# Design review: a minibinder for Dictyostelium NEDD8-like protein 1

The target was the ubiquitin-like protein NEDD8-like protein 1 from Dictyostelium.

Target sequence: MLVKVSIHGQEYDLEVQPTDKIQEIKSKINELNGTPVEQIHPYIAGHAMKDGTTISDYPQIVEGSKIQVRVILKSQSDNSEKSEKSGKSEKDCILM

Starting binder sequence: SSSSESLAEIYRLLNDDFEATADELEKYIDQGLVTDDNAEEVIEKIIEKVLKTMKGGEKLAKEFKKDPELKKNIKESLKELYKEKKKQS

A model of the two together, with the target as the first chain:
């Protein structure tokens, strides 16, 4: 069964089976674009698609359906304080 | 409208409503305007705003009245999104 996956406004085609678990769908999305599986949050028709369920648990999913993925950065982004902004003269400061 | 084509259109409208509402909610979260105390009220107001402006929003609003679980699912998904975004920091 072929579905569409929308990520950051880009669409990908994804081959899925009714028996595929949502975790397996997240793994397929990781293979497509490298997004870590823990950041992948898929939705269909307003339903969050949860780990431990299968494609067949969502009757809204048929051939050509669009699964909407939102990427949510986890604690990994708050553990890296590498970006120092105190020394940067960006264009925002040029108008002084 | 025919029953099978109408159902597919409802699913598309639900997708469109969720996407637009989630985008708007994330803007409010990024601005620091959403708290645990106001999150449900903010979500409800954003859903109402999106329904007024989206294509097919009037039809979807009628569907929410016929089947309140449709709106409940969207609200639950948006509450979950807020909790996940809150943990982002």
């Amino acid at each position: 069964m072929l579905v569409k996956v929308s990520i950051h406004g880009q669409e990908y085609d994804l081959e899925v089976q009714p028996t595929d678990k949502i975790q397996e769908i997240k793994s397929k999305i990781n293979e497509l674009n490298g997004t870590p599986v823990e950041q992948i949050h898929p939705y269909i028709a307003g339903h969050a698609m949860k780990d431990g369920t299968t494609i067949s648990d969502y009757p809204q999913i048929v051939e050509g359906s669009k699964i909407q993925v939102r990427v949510i950065l986890k604690s990994q982004s708050d553990n890296s304080e590498k970006s120092e902004k105190s020394g940067k003269s960006e264009k925002d400061c040029i108008l002084m | 409208s025919s029953s099978s084509e109408s159902l597919a259109e409802i699913y598309r409208l639900l997708n469109d409503d969720f996407e637009a509402t989630a985008d708007e909610l994330e803007k409010y979260i990024d601005q620091g305007l959403v708290t645990d105390d106001n999150a449900e009220e903010v979500i409800e107001k954003i859903i109402e705003k999106v329904l007024k402006t989206m294509k097919g929003g009037e039809k979807l609003a009628k569907e929410f009245k016929k089947d309140p679980e449709l709106k409940k699912n969207i609200k639950e998904s948006l509450k979950e999104l807020y909790k996940e975004k809150k943990k982002q920091s």

All structures and outcomes here were predicted computationally, and none was tested experimentally.

## Variant 1

The starting binder received L14Q, F18M, E84I and K87E. L14 had rested against target A45, F18 against target Y43, G46 and R70, and E84 against target H41, I72 and K74; K87 had no stable partner. The combination was computed to be strongly unfavorable. No reliable binding mode emerged, possibly because two hydrophobic contacts and the salt bridge to target K74 were disturbed together.

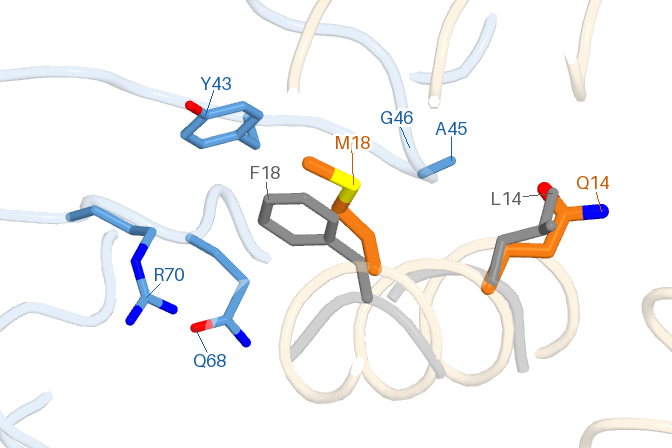
F18M and L14Q are shown near target Y43, A45 and R70, with old side chains gray, new ones orange and target residues blue. Each close-up shows one of several predicted models, with close polar atoms joined by dashes; the discussion ignores those that don't recur across predictions.

## Variant 2

F18Y added a hydroxyl to the ring contacting target Y43, G46 and R70, while K87G replaced an unengaged lysine. This was a poorer predicted binder than the start. Y18 lost target G46, while binder L81 and K85 lost target R70 and I72, respectively. The hydroxyl may have fitted badly, or glycine may have loosened helix 4.

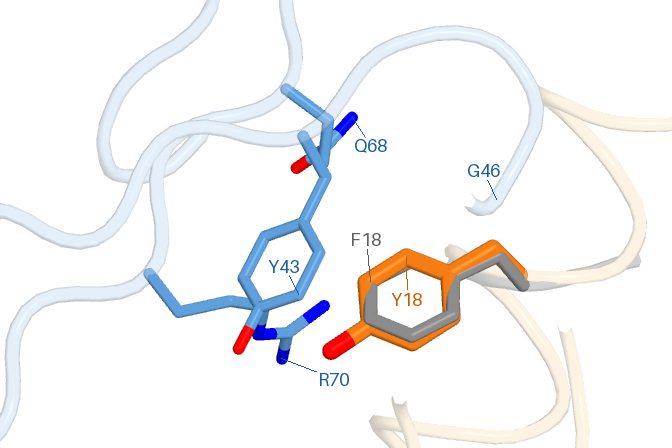
F18Y is shown beside target Y43, G46, Q68 and R70.

## Variant 3

N15I, E19D, I74Q and E84I came together. N15 had hydrogen-bonded to the target backbone at A45 and K66, E19 and E84 had paired with target R70 and K74, and I74 had grazed target G46. The variant badly underperformed the start in silico. D19 kept its salt bridge but lost target Q68, and both isoleucines offered only packing, so lost polar interactions were a plausible cause.

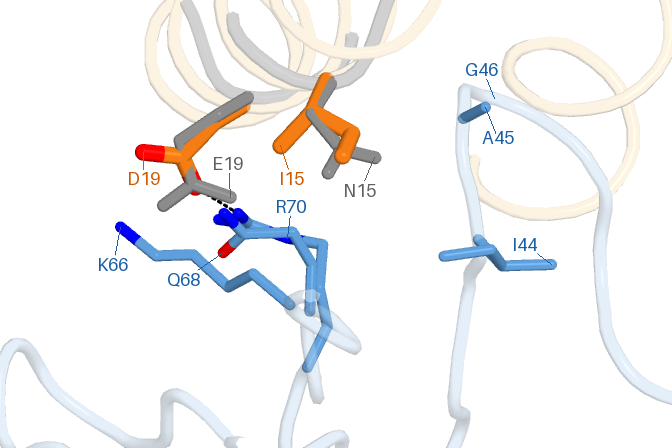
N15I and E19D are shown near target A45, K66, Q68 and R70.

## Variant 4

A22L enlarged a residue lying against target R70, and E84P replaced one contacting target H41, I72 and K74. Predicted binding was far poorer than for the start. The binder could not be placed reliably; leucine may have crowded the arginine, or proline may have broken helix 4.

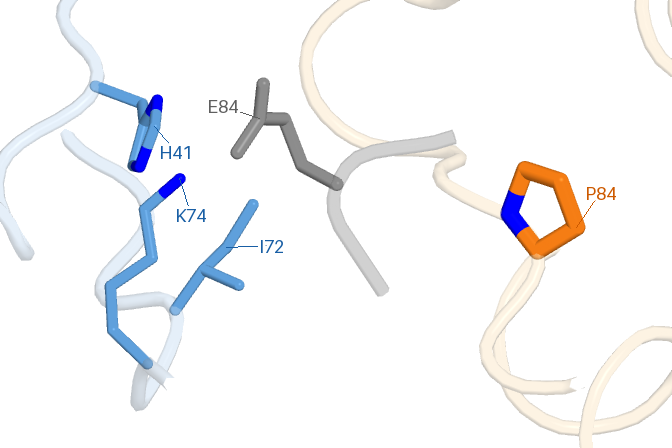
E84P is overlaid on the earlier pose near target H41, I72 and K74.

## Variant 5

This variant combined E58R, L81I, K85Y and Q88A. In helix 4, L81 had touched target R70 and I72, K85 target I72, and Q88 target L73; E58 lay outside the interface. It outperformed the start in silico and became the best design so far, carrying all four substitutions forward.

I81 now met target Y43, Y85 lay against target I72, A88 skimmed target L73 to S75, and binder F18 gained target Q68. Better hydrophobic packing probably helped, although no substitution was tested alone.

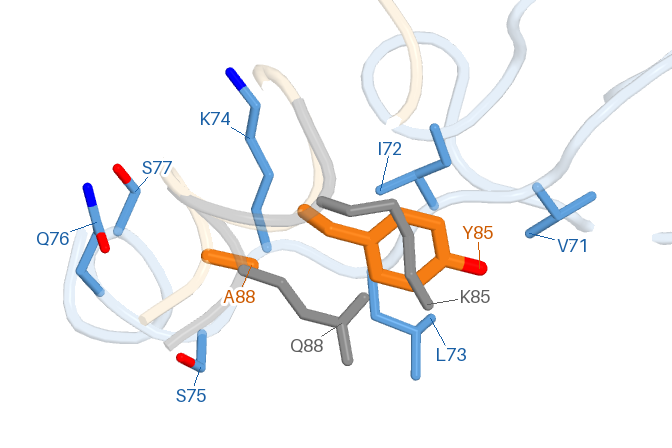
Q88A and K85Y are shown beside target I72, L73, K74 and S75.

## Variant 6

E26R reversed a charge paired with target R70. S77D replaced a serine that touched target Y43 and hydrogen-bonded to the target backbone at G46 and A48. Against the best design so far, the pair was computed to be highly unfavorable. No dependable pose resulted, perhaps because the arginines repelled each other or aspartate could not donate a hydrogen bond as serine could.

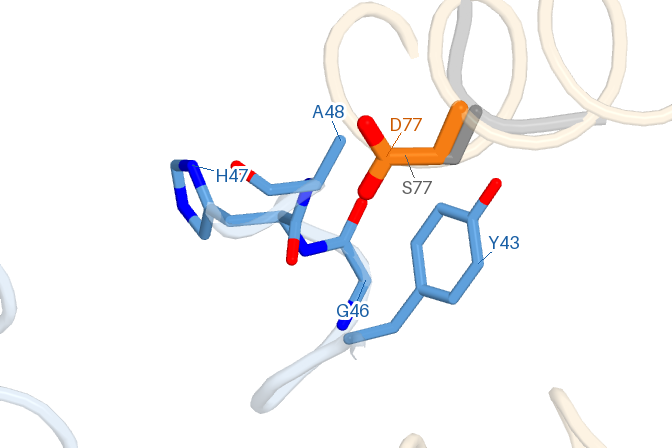
S77D is overlaid on the earlier pose near target Y43, G46 and A48.

## Variant 7

K87P and A88D altered the end of helix 4, where K87 had brushed target Q76 and A88 target L73 to S75. The variant underperformed in silico. P87 only grazed target S75, and D88 found no lasting partner. Both residues are poor helix formers and may have frayed this end.

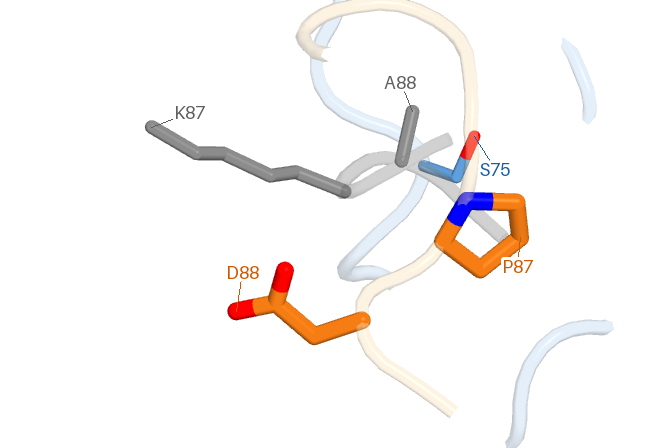
A88D and K87P are shown near target S75, with the old binder overlaid on the new pose.

## Variant 8

In helix 1, S6E changed a noncontacting residue, and Y11W enlarged the ring resting on target A45 and Q60. The result was a better predicted binder, and both substitutions joined the best design so far. W11 kept those contacts and also reached target P59, while E6 remained unengaged. Indole packing against proline was the likelier explanation, though the two changes were not separated.

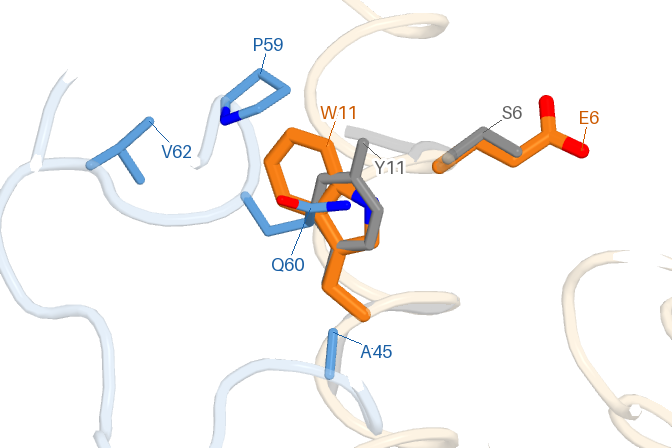
Y11W and S6E are shown with target A45, P59, Q60 and V62.

## Variant 9

D23E and N73Q each lengthened a side chain by one methylene. D23 had formed a salt bridge with target R70, and N73 a hydrogen bond with target H47. These conservative changes were computed to be very unfavorable. Both interactions disappeared, binder W11 lost target P59, and binder F18 lost target Q68 and R70. Side-chain length apparently mattered at one or both positions.

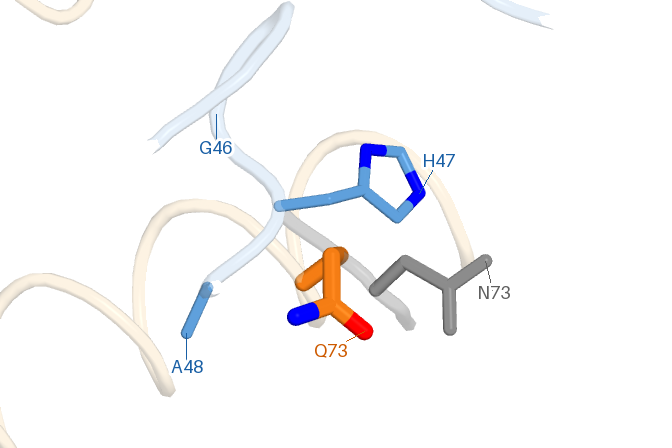
N73Q is shown beside target G46, H47 and A48.

## Variant 10

A61R and F64M changed helix 3 residues that had no persistent target contact. Predicted binding was essentially unchanged, and neither was retained. The new side chains also stayed off the interface, which probably explained the indifference.

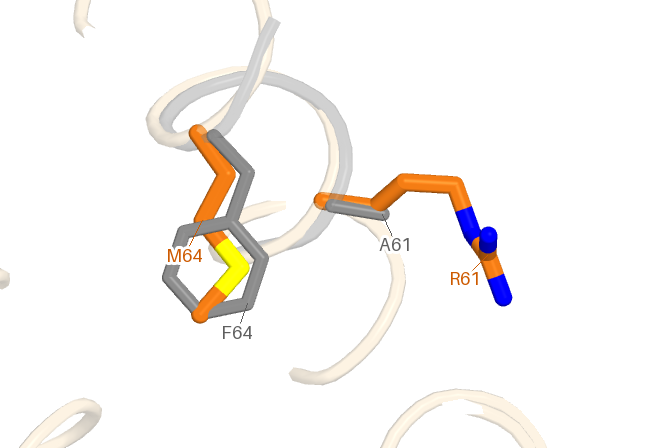
A61R and F64M are shown with the old binder overlaid on the new pose and no target residue nearby.

## Variant 11

The substitutions were W11M, E19N, E80M and E84S. W11 had covered target A45, P59 and Q60, E19 target Q68, and E84 target H41 and I72; E80 had bonded to target Y43 and K50. In silico, the variant underperformed severely. N19 gained a hydrogen bond to target Q68, but M11 kept only target Q60, S84 only target I72, and M80 merely leaned on target A48 and K50. Reduced packing and the loss of E80's polar bonds likely outweighed the gain.

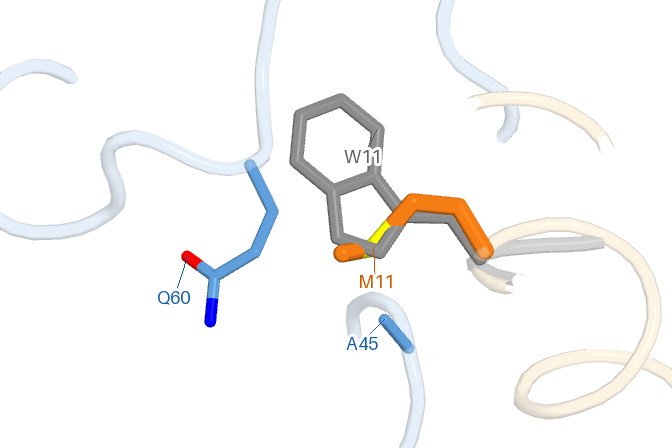
W11M is shown near target A45 and Q60, with the old binder overlaid on the new pose.

## Variant 12

A22K and D23I replaced two partners of target R70, E84M a partner of target H41 and I72, and S89M a residue brushing target S75. This was a much poorer predicted binder. Its placement was uncertain, plausibly because it added positive charge and removed an acid beside the arginine.

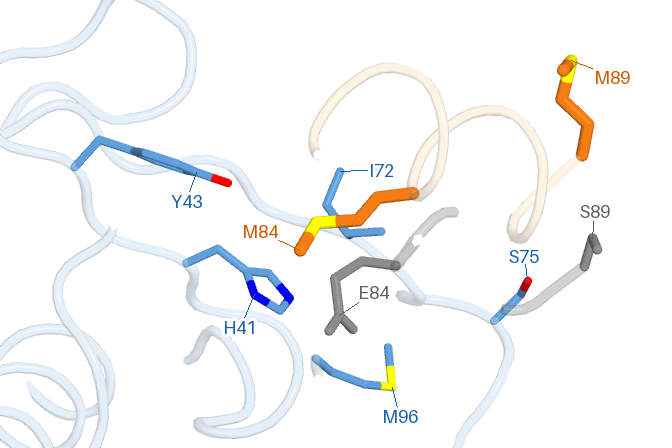
E84M and S89M are shown with target H41, Y43, I72 and S75.

## Variant 13

D23N and E26K changed both acids paired with target R70, alongside A88Q and S89N. In the best design so far, A88's backbone hydrogen-bonded to target S75, which binder S89 lightly touched. The set was computed to be markedly unfavorable. N23 still hydrogen-bonded to the arginine, but K26 and N89 were disengaged, Q88 shifted to target I72 and L73, and binder E80 lost its bond to target Y43. Losing the salt bridges was probably the main cost.

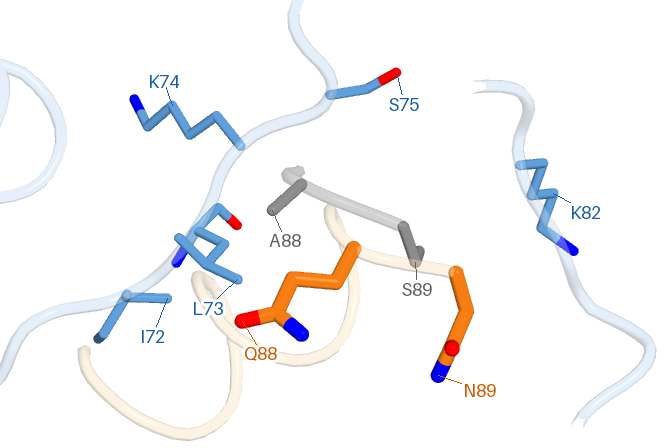
A88Q and S89N are shown near target I72, L73, K74 and S75.

## Variant 14

W11Y, I81L and A88Q restored starting residues, while D30K changed a noncontacting position. W11 had touched target A45, P59 and Q60, I81 target Y43, and A88 target S75. The variant underperformed the best design so far in silico. Y11 lost target P59, L81 returned to target R70 and I72, and Q88 engaged target I72 and L73. Binder F18 also lost target Q68, and binder E80 its bond to target Y43, suggesting that the replaced residues had collectively seated the helices better.

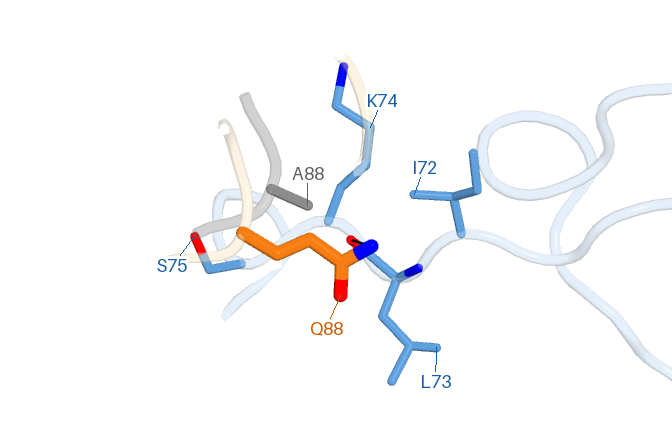
A88Q is shown beside target I72, L73, K74 and S75.

## Variant 15

F18E, E19F, D23N and Y85M were combined. F18 had nestled among target Y43, G46, Q68 and R70; the others had contacted target Q68, R70 and I72, respectively. A far poorer predicted binder resulted. It adopted no convincing pose, perhaps chiefly because a charge replaced the central aromatic ring.

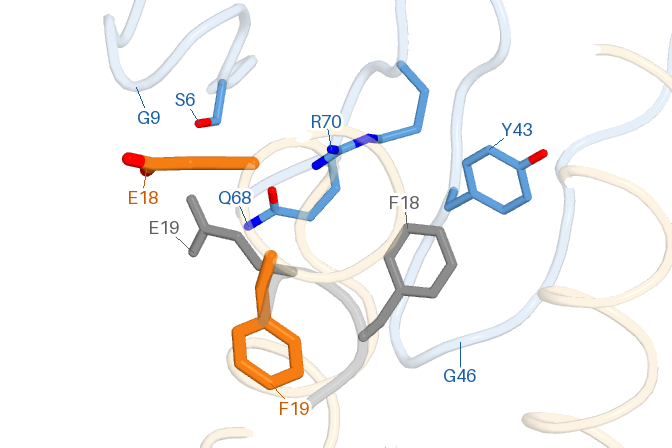
F18E and E19F are overlaid on the earlier pose near target Y43, Q68 and R70.

## Variant 16

F18Y, E19A and A22K altered the helix 1 face covering target Y43, G46, Q68 and R70, while A88G changed the partner of target S75. The computed effect was strongly unfavorable. No trustworthy complex emerged; lysine may have repelled the target arginine, with the tyrosine hydroxyl possibly adding strain.

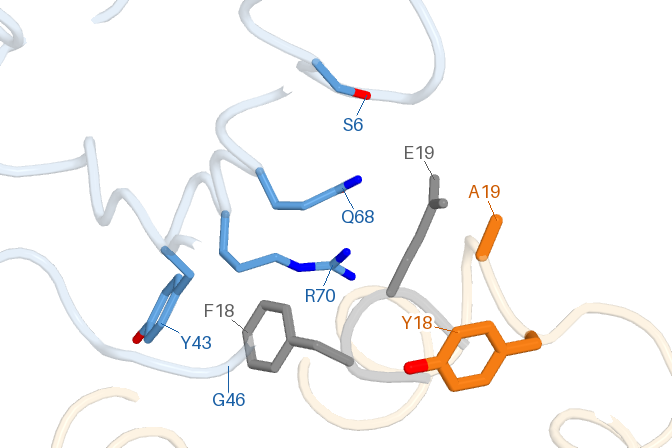
F18Y and E19A are overlaid on the earlier pose near target Y43, Q68 and R70.

## Variant 17

A22L and E26P replaced partners of target R70, while Y85I and A88L replaced those of target I72 and S75. The variant underperformed by a wide margin in silico. Its binding mode was unresolved, but proline removed an acid and probably distorted helix 1, and L22 may have been too bulky.

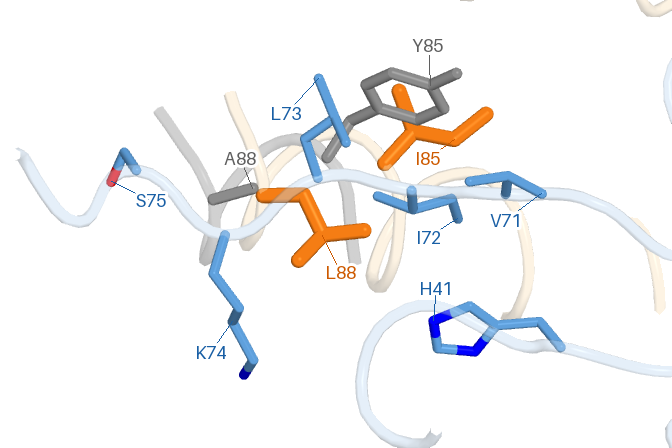
A88L and Y85I are overlaid on the earlier pose near target I72, L73 and S75.

## Final design and target preferences

Variant 8 was the best overall, carrying S6E, Y11W, E58R, L81I, K85Y and Q88A. It was a far better predicted binder than the start, with a confidently modelled interface.

Final sequence: SSSSEELAEIWRLLNDDFEATADELEKYIDQGLVTDDNAEEVIEKIIEKVLKTMKGGRKLAKEFKKDPELKKNIKESLKEIYKEYKKAS

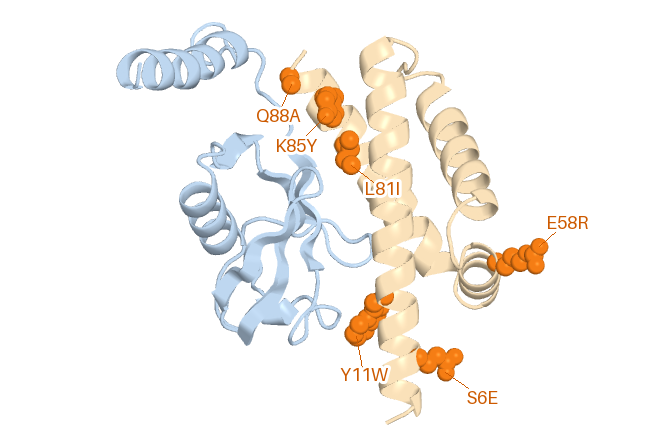
The final complex is shown with the target pale blue, the binder pale orange and side chains differing from the start as orange spheres.

The predictions favored an interface carried by binder helices 1 and 4, although every variant changed several residues, so individual preferences remained inferences. On helix 1, they favored a large aromatic at 11 reaching target P59, leucine at 14 against target A45, asparagine at 15 bonding to the target backbone, and phenylalanine at 18 beside target Y43. Binder E19 contacted target Q68, while target R70 was best served by a small A22 and the acids D23 and E26.

On helix 4, they favored short polar residues, N73 for target H47 and S77 for the neighboring backbone, plus E80 for target Y43 and K50. Binder I81, E84 and Y85 supplied packing across target Y43, H41 and I72, and the small A88 made backbone bonds to target S75.

The predictions argued against positive charge, added bulk or lost acids around target R70, replacing binder F18, lengthening the short polar contacts, and putting proline or glycine into either interface helix.